# Mutating an antibody Fv against a Pseudomonas DUF2496 domain-containing protein

Target sequence: MSESRELALSIALEAVLCAARSLSVDVDELRDRAIEMLMIVPSNVSPAVAQAIDEIDEATNSLDYKRPS

Starting Fv, with VH and VL each numbered sequentially: VH: QVQLVESGGGVVQPGRSLRLSCAASGFTFSKYFMHWVRQAPGKGLEWVAVILKYLGSTYYTDSVKGRFTISRDNSKNTLYLQMNTLRAEDTAVYYCARQGAWERGRRLLNMDVWGKGTTVTVSS VL: DIQMTQSPSSLSASVGDRVTITCRASQSIGYYLNWYQQKPGKAPKLLIYAADNLESGVPSRFSGSGSGTDFTLTISSLQPEDFATYYCQQGLQVPPTFGGGTKVEIK

Co-folded model of the target and the binder:
């Protein structure tokens, strides 16, 4: 996967999470629900699941750092 | 203090049923995934079942599917394992286990609190 | 299901020895590997989560390492209270499977 596509996907994920928070969704609970779903996907995709969990957690934590008071 | 206490074990004949209970205290029970893990005499640990916290979905090891049912009652802080059509190979110590929460250090499917276990013996 | 192969199945060592136990997953699990200690007649106790994070109250002589498929638990200076069976367990996906265990006996 190219660097530009990886950056685009990271920005897209952060934008979707930021939009969810602006709609008053609890993004910490959203992250926990997404991780729950990833724990039960077929085992043949396990390497991608570990990375996907880390990406979701990083993007969620990035929203908290960047939030204006 | 965080504590899990199992009960309901005993000696039963094959084909009979037992219901195990696990009383939880010292933490917000509804916020945690809960597991059953068993250990046959002289053998290693075998995961049995989990109940998820958000959708209440349940998952089982293949050898107990269709026979065992995990459930929880959050108002009583109690986890259950209904064991039907018991077989000799179900003989084990059954442990109740709490899954550690993600926000406490990237804890995923790790069992951070265990009960002392309850013994189930299936024999004719 | 992800199979966990643990070795050795048993070992004998002297107090003060460095002990190493290995665990291999049948497919990559990232760093989501847990280690448990179980003493005779007692429930298991979580030692290490996420490959190398010590659970609260676990002595610093315990350490974990590895990622992907190959993982190691090390006891840097074996103590008499470390006589136990140790289990690895993949913590990435349901079903969370255990290794076969390693019984550590002190000479």
């Amino acid at each position: 996967m190219s660097e530009s596509r990886e950056l685009a996907l990271s920005i897209a994920l952060e934008a979707v999470l930021c939009a969810a928070r602006s709609l008053s969704v609890d993004v910490d609970e959203l992250r926990d629900r997404a991780i729950e779903m990833l724990m039960i996907v077929p085992s043949n995709v396990s390497p991608a699941v570990a990375q996907a969990i880390d990406e979701i957690d990083e993007a969620t934590n990035s929203l908290d750092y960047k939030r204006p008071s | 203090q965080v504590q899990l206490v199992e009960s309901g074990g005993g000696v039963v004949q094959p084909g009979r049923s037992l219901r195990l209970s696990c009383a939880a205290s010292g933490f917000t029970f509804s916020k945690y995934f809960m597991h059953w893990v068993r250990q046959a005499p002289g053998k290693g640990l075998e995961w049995v079942a989990v109940i998820l916290k958000y959708l209440g979905s349940t998952y089982y090891t293949d050898s107990v599917k269709g026979r065992f049912t995990i459930s929880r009652d959050n108002s009583k802080n109690t986890l259950y394992l209904q064991m039907n059509t018991l077989r000799a190979e179900d003989t084990a110590v059954y442990y109740c286990a709490r899954q550690g929460a993600w926000e406490r250090g990237r804890r995923l499917l790790n069992m951070d609190v265990w009960g002392k276990g309850t013994t189930v013996t299936v024999s004719s | 299901d992800i199979q966990m192969t643990q070795s050795p199945s048993s070992l004998s060592a002297s107090v003060g020895d460095r002990v190493t136990i290995t665990c291999r997953a049948s497919q990559s699990i990232g760093y989501y590997l847990n280690w448990y200690q179980q003493k005779p007649g007692k429930a298991p106790k979580l030692l290490i989560y996420a490959a190398d994070n010590l659970e609260s109250g676990v002595p610093s002589r315990f350490s974990g390492s590895g990622s992907g498929t190959d993982f190691t638990l090390t006891i840097s200076s074996l103590q008499p209270e470390d006589f136990a069976t140790y289990y690895c367990q993949q913590g990435l996906q349901v079903p969370p499977t255990f290794g076969g265990g390693t019984k550590v006996e002190i000479k």

All structures and binding effects described here were computed, and only experiments could confirm them.

## Trial 1: VH Y54W and VH R106K

Together, VH Y54W and VH R106K were predicted to diminish binding relative to the starting design. In CDR-H2, Y54 had rested against target E29, D32, R33 and E36, while R106 in CDR-H3 had formed salt bridges with target D54 and D57. Tryptophan is bulkier than tyrosine, and lysine offers fewer hydrogen-bonding options than arginine. Either change could have mattered, but the variant could not be placed reliably on the target. The starting design remained the running best.

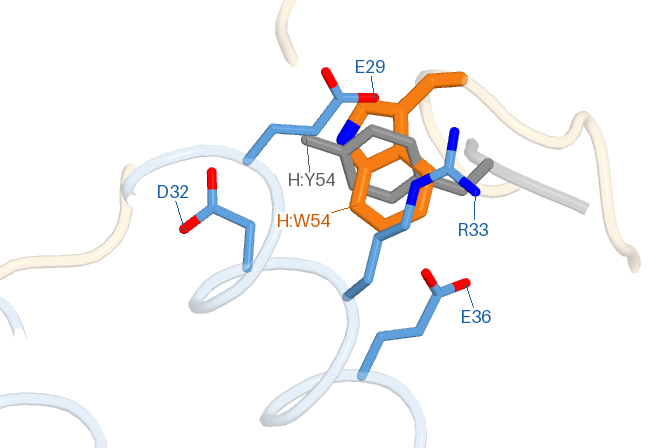
VH Y54W is shown near target E29, D32, R33 and E36, with the old side chain gray, the new one orange and target residues blue. Each close-up shows one of several predicted models, with close polar atoms joined by dashes; the text follows the consensus of the predictions, so the two can differ.

## Trial 2: VH R104Y

VH R104Y was predicted to diminish binding and was set aside. This CDR-H3 arginine had made no lasting contact with the target, and the variant's binding position was uncertain, so the contacts did not explain the loss.

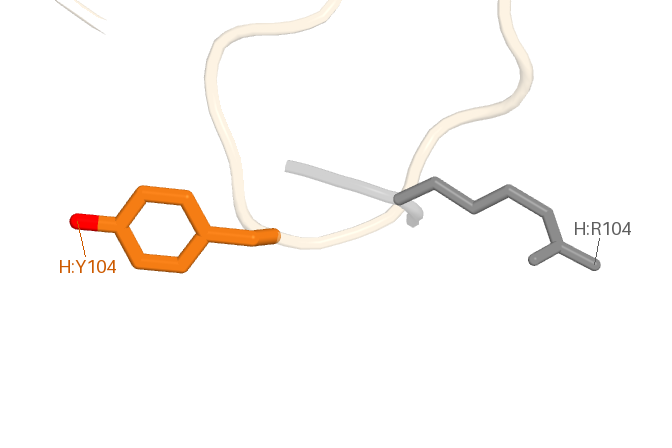
VH R104Y is laid onto the earlier design's pose, with no target residue near enough to draw.

## Trial 3: VH L52S, VH W102Y, VH L108K and VL L92M

Diminished binding was predicted for the combination of VH L52S, W102Y and L108K with VL L92M, which was dropped. VH L52 had touched target E36, and VH W102 had lain against target I35, I53 and D57, hydrogen-bonding to the last. VH L108 had met target M39, and VL L92 had covered target V49 and A50. Smaller side chains and a charge beside methionine may have eroded this largely nonpolar contact, although no dependable model of the complex emerged.

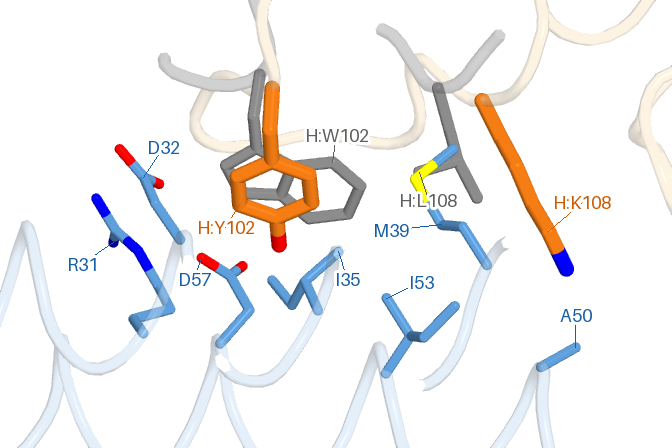
VH W102Y and L108K appear with target R31, D32, I35, M39, A50, I53 and D57.

## Trial 4: VH L52W

On its own, VH L52W was predicted to diminish binding, leaving the running best unchanged. The leucine had rested against target E36. A much larger ring may have been hard to accommodate among the existing CDR-H2 neighbors, but its contacts could not be established.

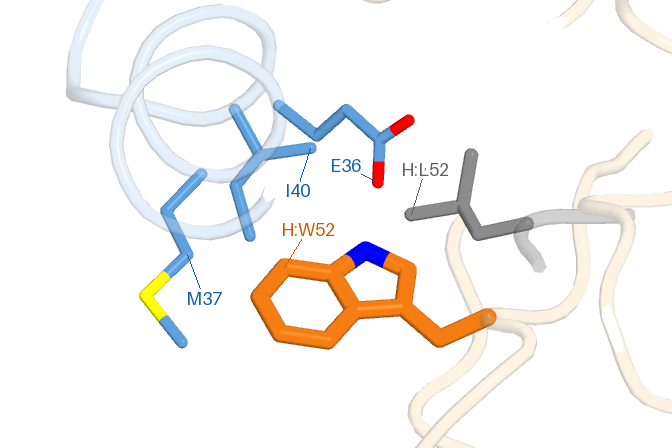
VH L52W is shown beside target E36, M37 and I40.

## Trial 5: VH F33Y, VH Y59F, VH R106L and VL Y32E

The set of VH F33Y, Y59F and R106L with VL Y32E was also predicted to diminish binding and was discarded. VH F33 had touched target E36 and M39, VH Y59 target I40, and VL Y32 target A50. The mutations removed the VH R106 salt bridges to target D54 and D57 and put a carboxylate where VL Y32 had hydrogen-bonded to D54. A poorer charge match with this acidic patch was plausible, though the docking was too uncertain to confirm it.

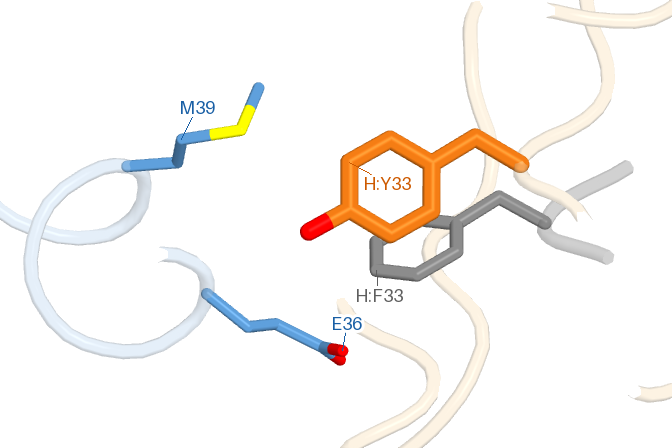
VH F33Y is drawn with target E36 and M39.

## Trial 6: VH L52R, VH Y59T, VH R106K and VL Y31N

Combining VH L52R, Y59T and R106K with VL Y31N was predicted to diminish binding sharply, so none was kept. VH L52 and Y59 had contacted target E36 and I40, respectively, while VH R106 and VL Y31 had both engaged target D54. Arginine might seem a natural partner for E36, but the set also gave up two aromatic rings. Without a trustworthy complex, no single mutation could be blamed.

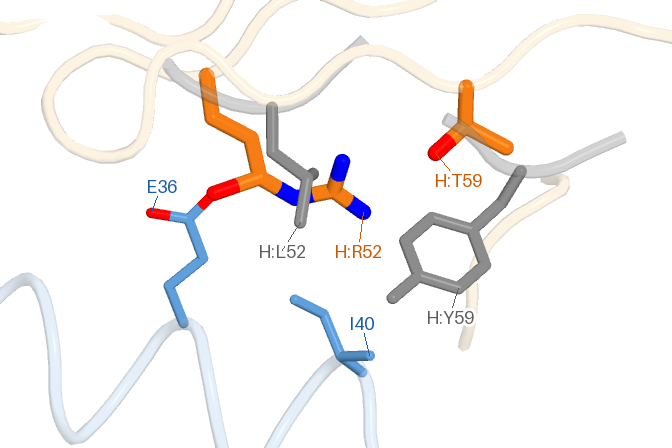
VH L52R and Y59T are shown near target E36 and I40.

## Trial 7: VH L52P, VL Y31D, VL Y32L and VL L92F

VH L52P with VL Y31D, Y32L and L92F was predicted to diminish binding, and the starting design stood. Both CDR-L1 tyrosines had hydrogen-bonded to target D54. Leucine cannot do so, and aspartate would tend to repel it. Proline could also have strained CDR-H2 near target E36, and phenylalanine could have crowded target V49 and A50. These remained inferences, since the variant's placement was unresolved.

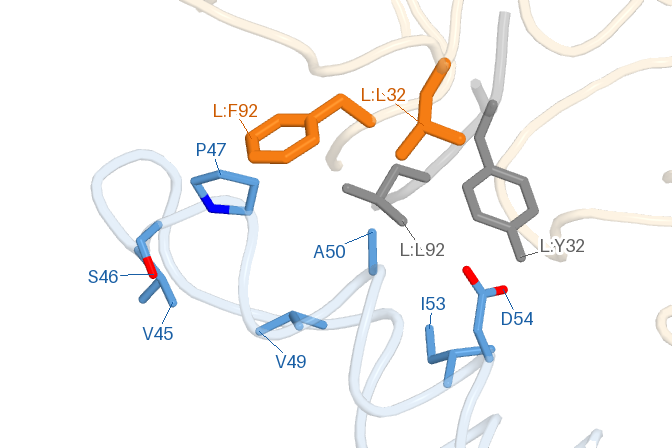
VL L92F and Y32L appear with target V45, S46, P47, V49, A50, I53 and D54.

## Trial 8: VH L108I and VL Q93L

VH L108I and VL Q93L were together predicted to boost binding, and the variant became the running best. In CDR-L3, Q93 had touched target M39 and hydrogen-bonded to target S46 and the backbone of target L38 and V41. Leucine gave up those bonds and settled against target M39, S43, S46 and V49, while the VL S28 backbone gained a hydrogen bond to S46. VH I108 only grazed M39, which the leucine before it had contacted more fully. A better nonpolar fit at VL 93 was a plausible cause, but neither mutation was tested alone.

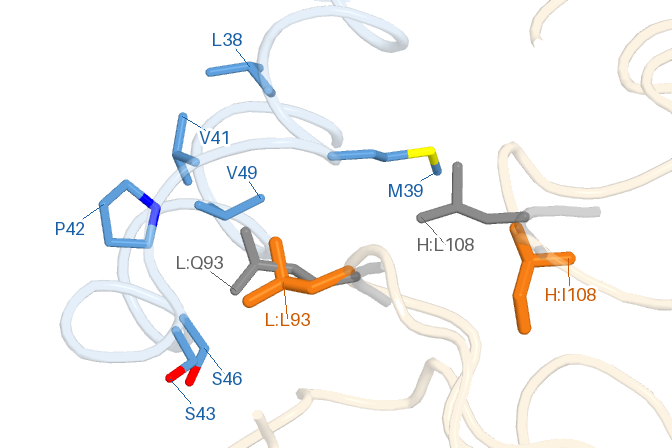
VL Q93L and VH L108I are shown with target L38, M39, V41, P42, S43, S46 and V49.

## Trial 9: VL L92K

Against the new running best, VL L92K was predicted to diminish binding greatly and was rejected. The leucine had covered target S46, V49 and A50, a mostly nonpolar stretch of helix. The variant had no well-defined binding position, but burying a charge there without an acidic partner would probably have been costly.

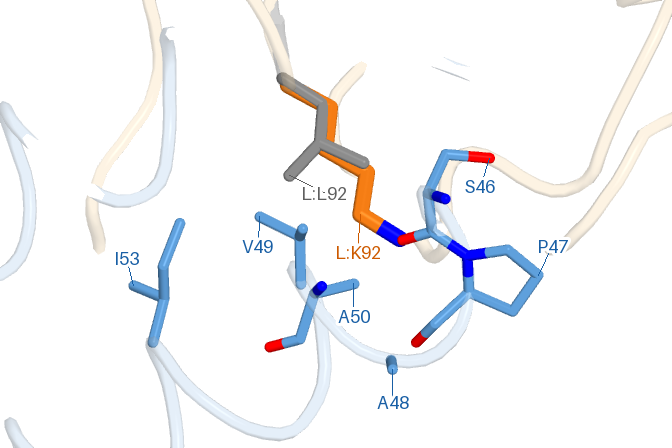
VL L92K is laid onto the earlier pose beside target S46, P47, A48, V49, A50 and I53.

## Trial 10: VL G91W

VL G91W was predicted to diminish binding severely and was not retained. The glycine had no persistent target contact, and the variant could not be docked convincingly, so the contacts offered no explanation. The large side chain may have distorted CDR-L3 just before the contacting residues VL L92, L93 and V94.

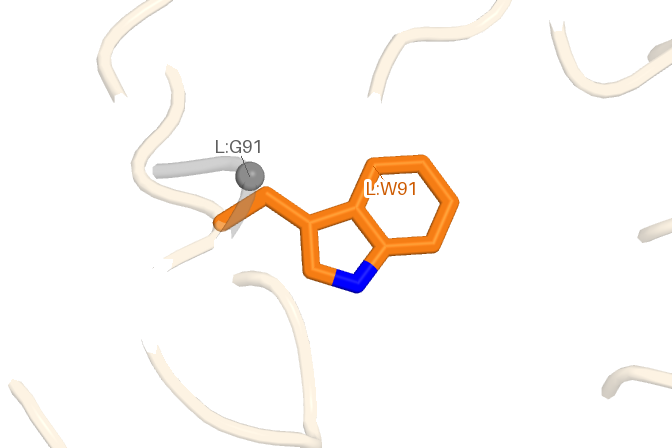
VL G91W is overlaid on the earlier pose, with no target residue close enough to show.

## Trial 11: VH L52W, VH Y54S, VH R104Y and VL V94I

A boost in binding was predicted for VH L52W, Y54S and R104Y with VL V94I, and all four entered the running best. VH W52 kept the contact with target E36, whereas VH S54 merely brushed target E29, giving up the tyrosine's broad contact. E36 lost its contact with VH F33 and its hydrogen bonds to the backbone of VH 53, 54 and 55, but gained bonds to VH S57 and Y59.

Unlike the arginine, VH Y104 lay along target D57, E58 and N61. VL I94 preserved the backbone hydrogen bond to target M39 and also reached target I40.

VH L52W and R104Y had each been unfavorable alone in the starting design, so their effects seemed to depend on context. Shrinking VH 54 may have let CDR-H2 accommodate the tryptophan, although no trial isolated that pairing.

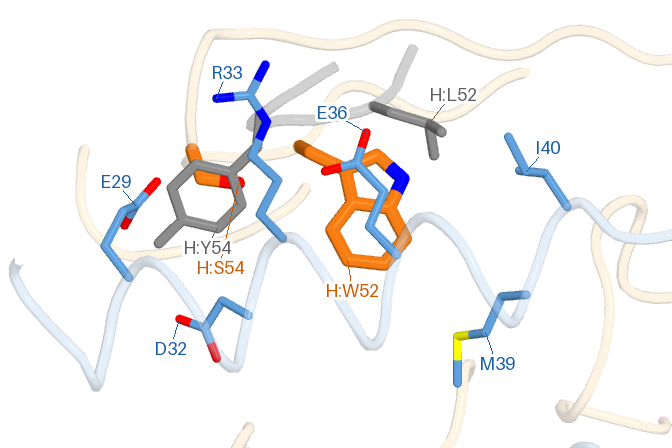
VH Y54S and L52W are drawn with target E29, D32, R33, E36, M39 and I40.

## Trial 12: VH S57F and VL I94L

VH S57F paired with VL I94L was predicted to diminish binding substantially, so the running best stayed. Phenylalanine lacks the hydroxyl with which VH S57 had bonded to target E36. Leucine branches differently from isoleucine and may have fitted less well beside target M39 and I40. The complex was too uncertain to show which mattered.

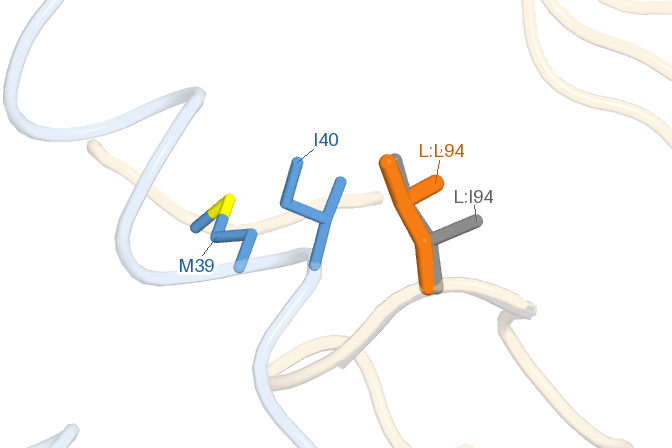
VL I94L is laid onto the earlier pose next to target M39 and I40.

## Trial 13: VH Y59W and VL S28R

Sharply diminished binding was predicted for VH Y59W with VL S28R, and both were dropped. VH W59 still touched target I40 but lost the tyrosine's hydrogen bond and close contact with target E36. VL R28 kept the serine's backbone bond to target S46 and its contact with target P47. The visible loss thus pointed to VH 59, though a cost from the arginine could not be excluded.

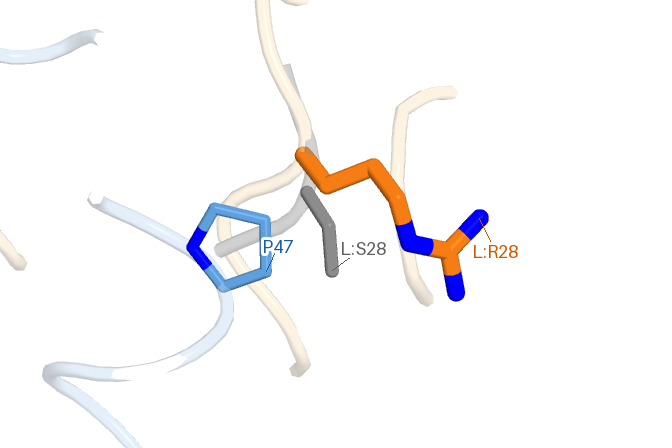
VL S28R is shown beside target P47.

## Trial 14: VL S28N

VL S28N was predicted to leave binding essentially unchanged and was not adopted. Like serine, asparagine touched target P47 and hydrogen-bonded through its backbone to target S46. A bond made by the main chain can survive a side-chain swap, which probably explained the tolerance.

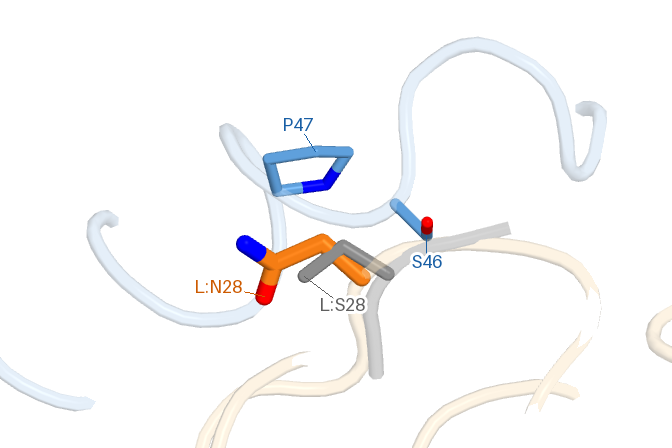
VL S28N appears with target S46 and P47.

## Trial 15: VH G105S and VH L109K

The CDR-H3 mutations VH G105S and L109K were predicted to diminish binding greatly and were discarded. The G105 backbone had hydrogen-bonded to target D57, and L109 had rested on target M39. Serine may have restricted a turn that relied on glycine's flexibility, and lysine would have put a charge against a nonpolar surface. No reliable arrangement was obtained to check either idea.

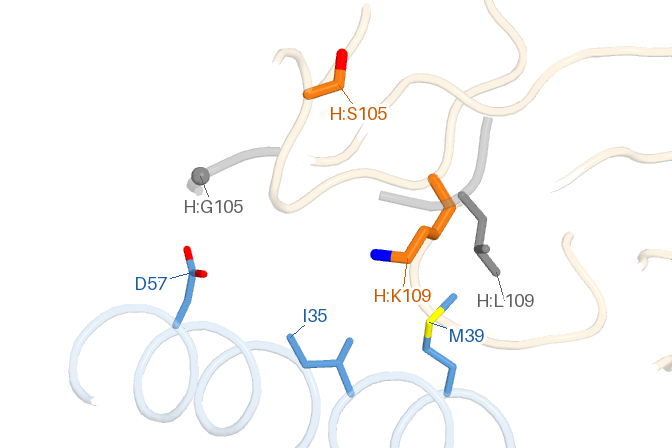
VH L109K and G105S are shown with target I35, M39 and D57.

## Trial 16: VH W52H and VH L55R

VH W52H and L55R were jointly predicted to diminish binding by a wide margin, so neither was kept. The smaller histidine made only glancing contact with target E36, and the VH S57 hydrogen bond to E36 disappeared. VH L55 had leaned on target R33, whereas arginine brought a like charge close to it. A looser hold and repulsion probably both contributed.

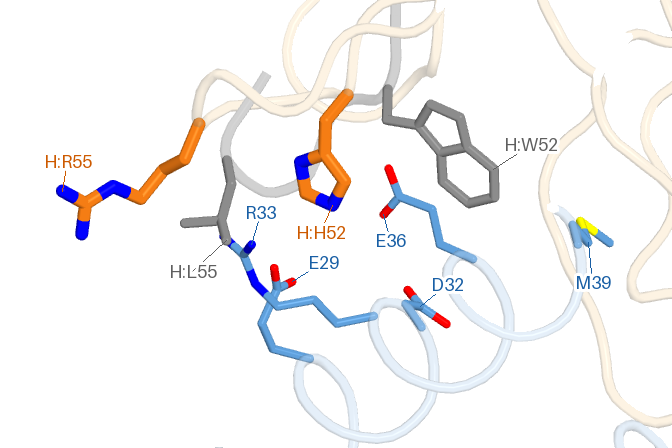
VH W52H and L55R are drawn near target E29, D32, R33, E36 and M39.

## Trial 17: VH S54Q, VH S57Y, VL Q27H and VL Y32V

Together, VH S54Q and S57Y with VL Q27H and Y32V were predicted to diminish binding markedly and were rejected. VH Q54 made no stable contact, and VH Y57 lay against target R33 and E36 without the serine's hydrogen bond. VL H27 still bonded to target S43 but no longer to its backbone. VL V32 scarcely reached target A50 and lost both the contact with target I53 and the bond to target D54. VL I94 gained contact with target M39, while VL L93 lost target S46. The new contacts apparently did not repay the losses.

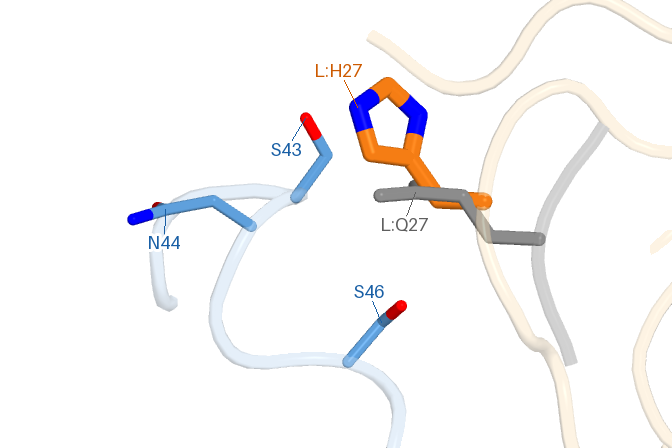
VL Q27H is shown with target S43, N44 and S46.

## Trial 18: VL Y31S

VL Y31S was predicted to boost binding and was carried into the running best. The tyrosine had touched and hydrogen-bonded to target D54, whereas serine made no sustained contact, so the contacts did not explain the gain. VL Y32 still bonded to D54, which may have made the neighboring tyrosine dispensable.

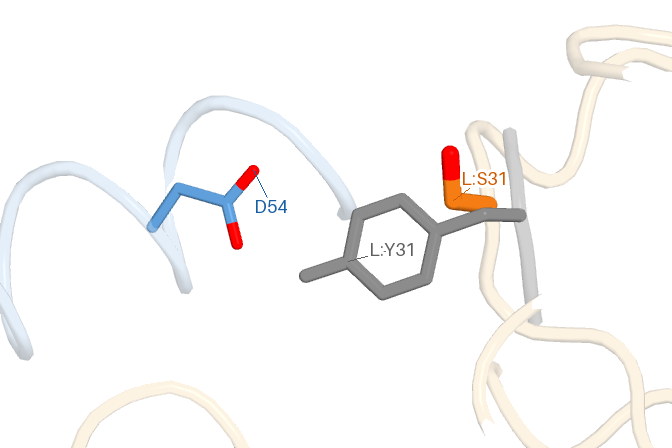
VL Y31S is shown near target D54.

## The final design and what the target wants

The best design overall carried VH L52W, Y54S, R104Y and L108I with VL Y31S, Q93L and V94I. It was predicted to bind far better than the start, with moderate confidence in the modelled interface.

Final sequence: VH: QVQLVESGGGVVQPGRSLRLSCAASGFTFSKYFMHWVRQAPGKGLEWVAVIWKSLGSTYYTDSVKGRFTISRDNSKNTLYLQMNTLRAEDTAVYYCARQGAWEYGRRILNMDVWGKGTTVTVSS VL: DIQMTQSPSSLSASVGDRVTITCRASQSIGSYLNWYQQKPGKAPKLLIYAADNLESGVPSRFSGSGSGTDFTLTISSLQPEDFATYYCQQGLLIPPTFGGGTKVEIK

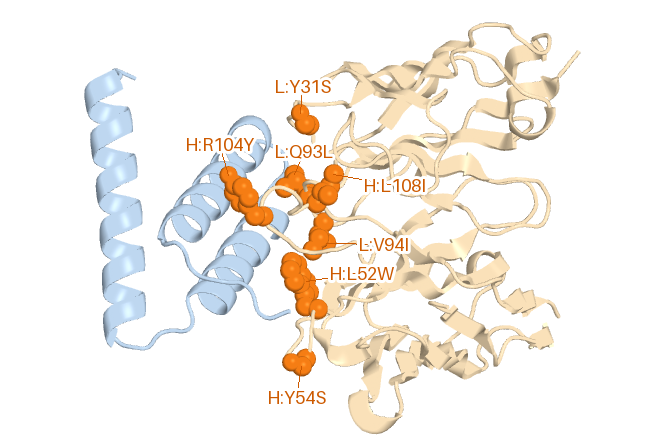
The whole final complex shows the target in pale blue, the binder in pale orange and side chains that differ from the start as orange spheres.

The predictions favored nonpolar side chains over target I35, M39, I40, V49 and A50. These came from VH W102 and L109 and from VL L92, L93 and I94, whose backbone also bonded to M39. Alongside them, VL Q27 and the VL S28 backbone supplied hydrogen bonds around target S43 and S46.

The acidic surface was best matched by hydrogen-bond donors and aromatic rings. Target E36 was held by the hydroxyls of VH S57 and Y59 and the ring of VH W52, which was favored in a design with a small VH 54. VL Y32 served target D54, while VH Y104 and the VH G105 backbone engaged target D57. In the final model, VH K53 and R107 formed salt bridges with target D32 and D57, respectively, although R107 also sat near the like charge of target R31.

The predictions argued against lysine at VL 92, tryptophan at VL 91 and a large ring being assumed necessary at VL 31, where serine did better. Less directly, since the mutations came in groups, they disfavored positive charge beside target M39 or R33 and replacement of VH S57, VH Y59 or VL Y32.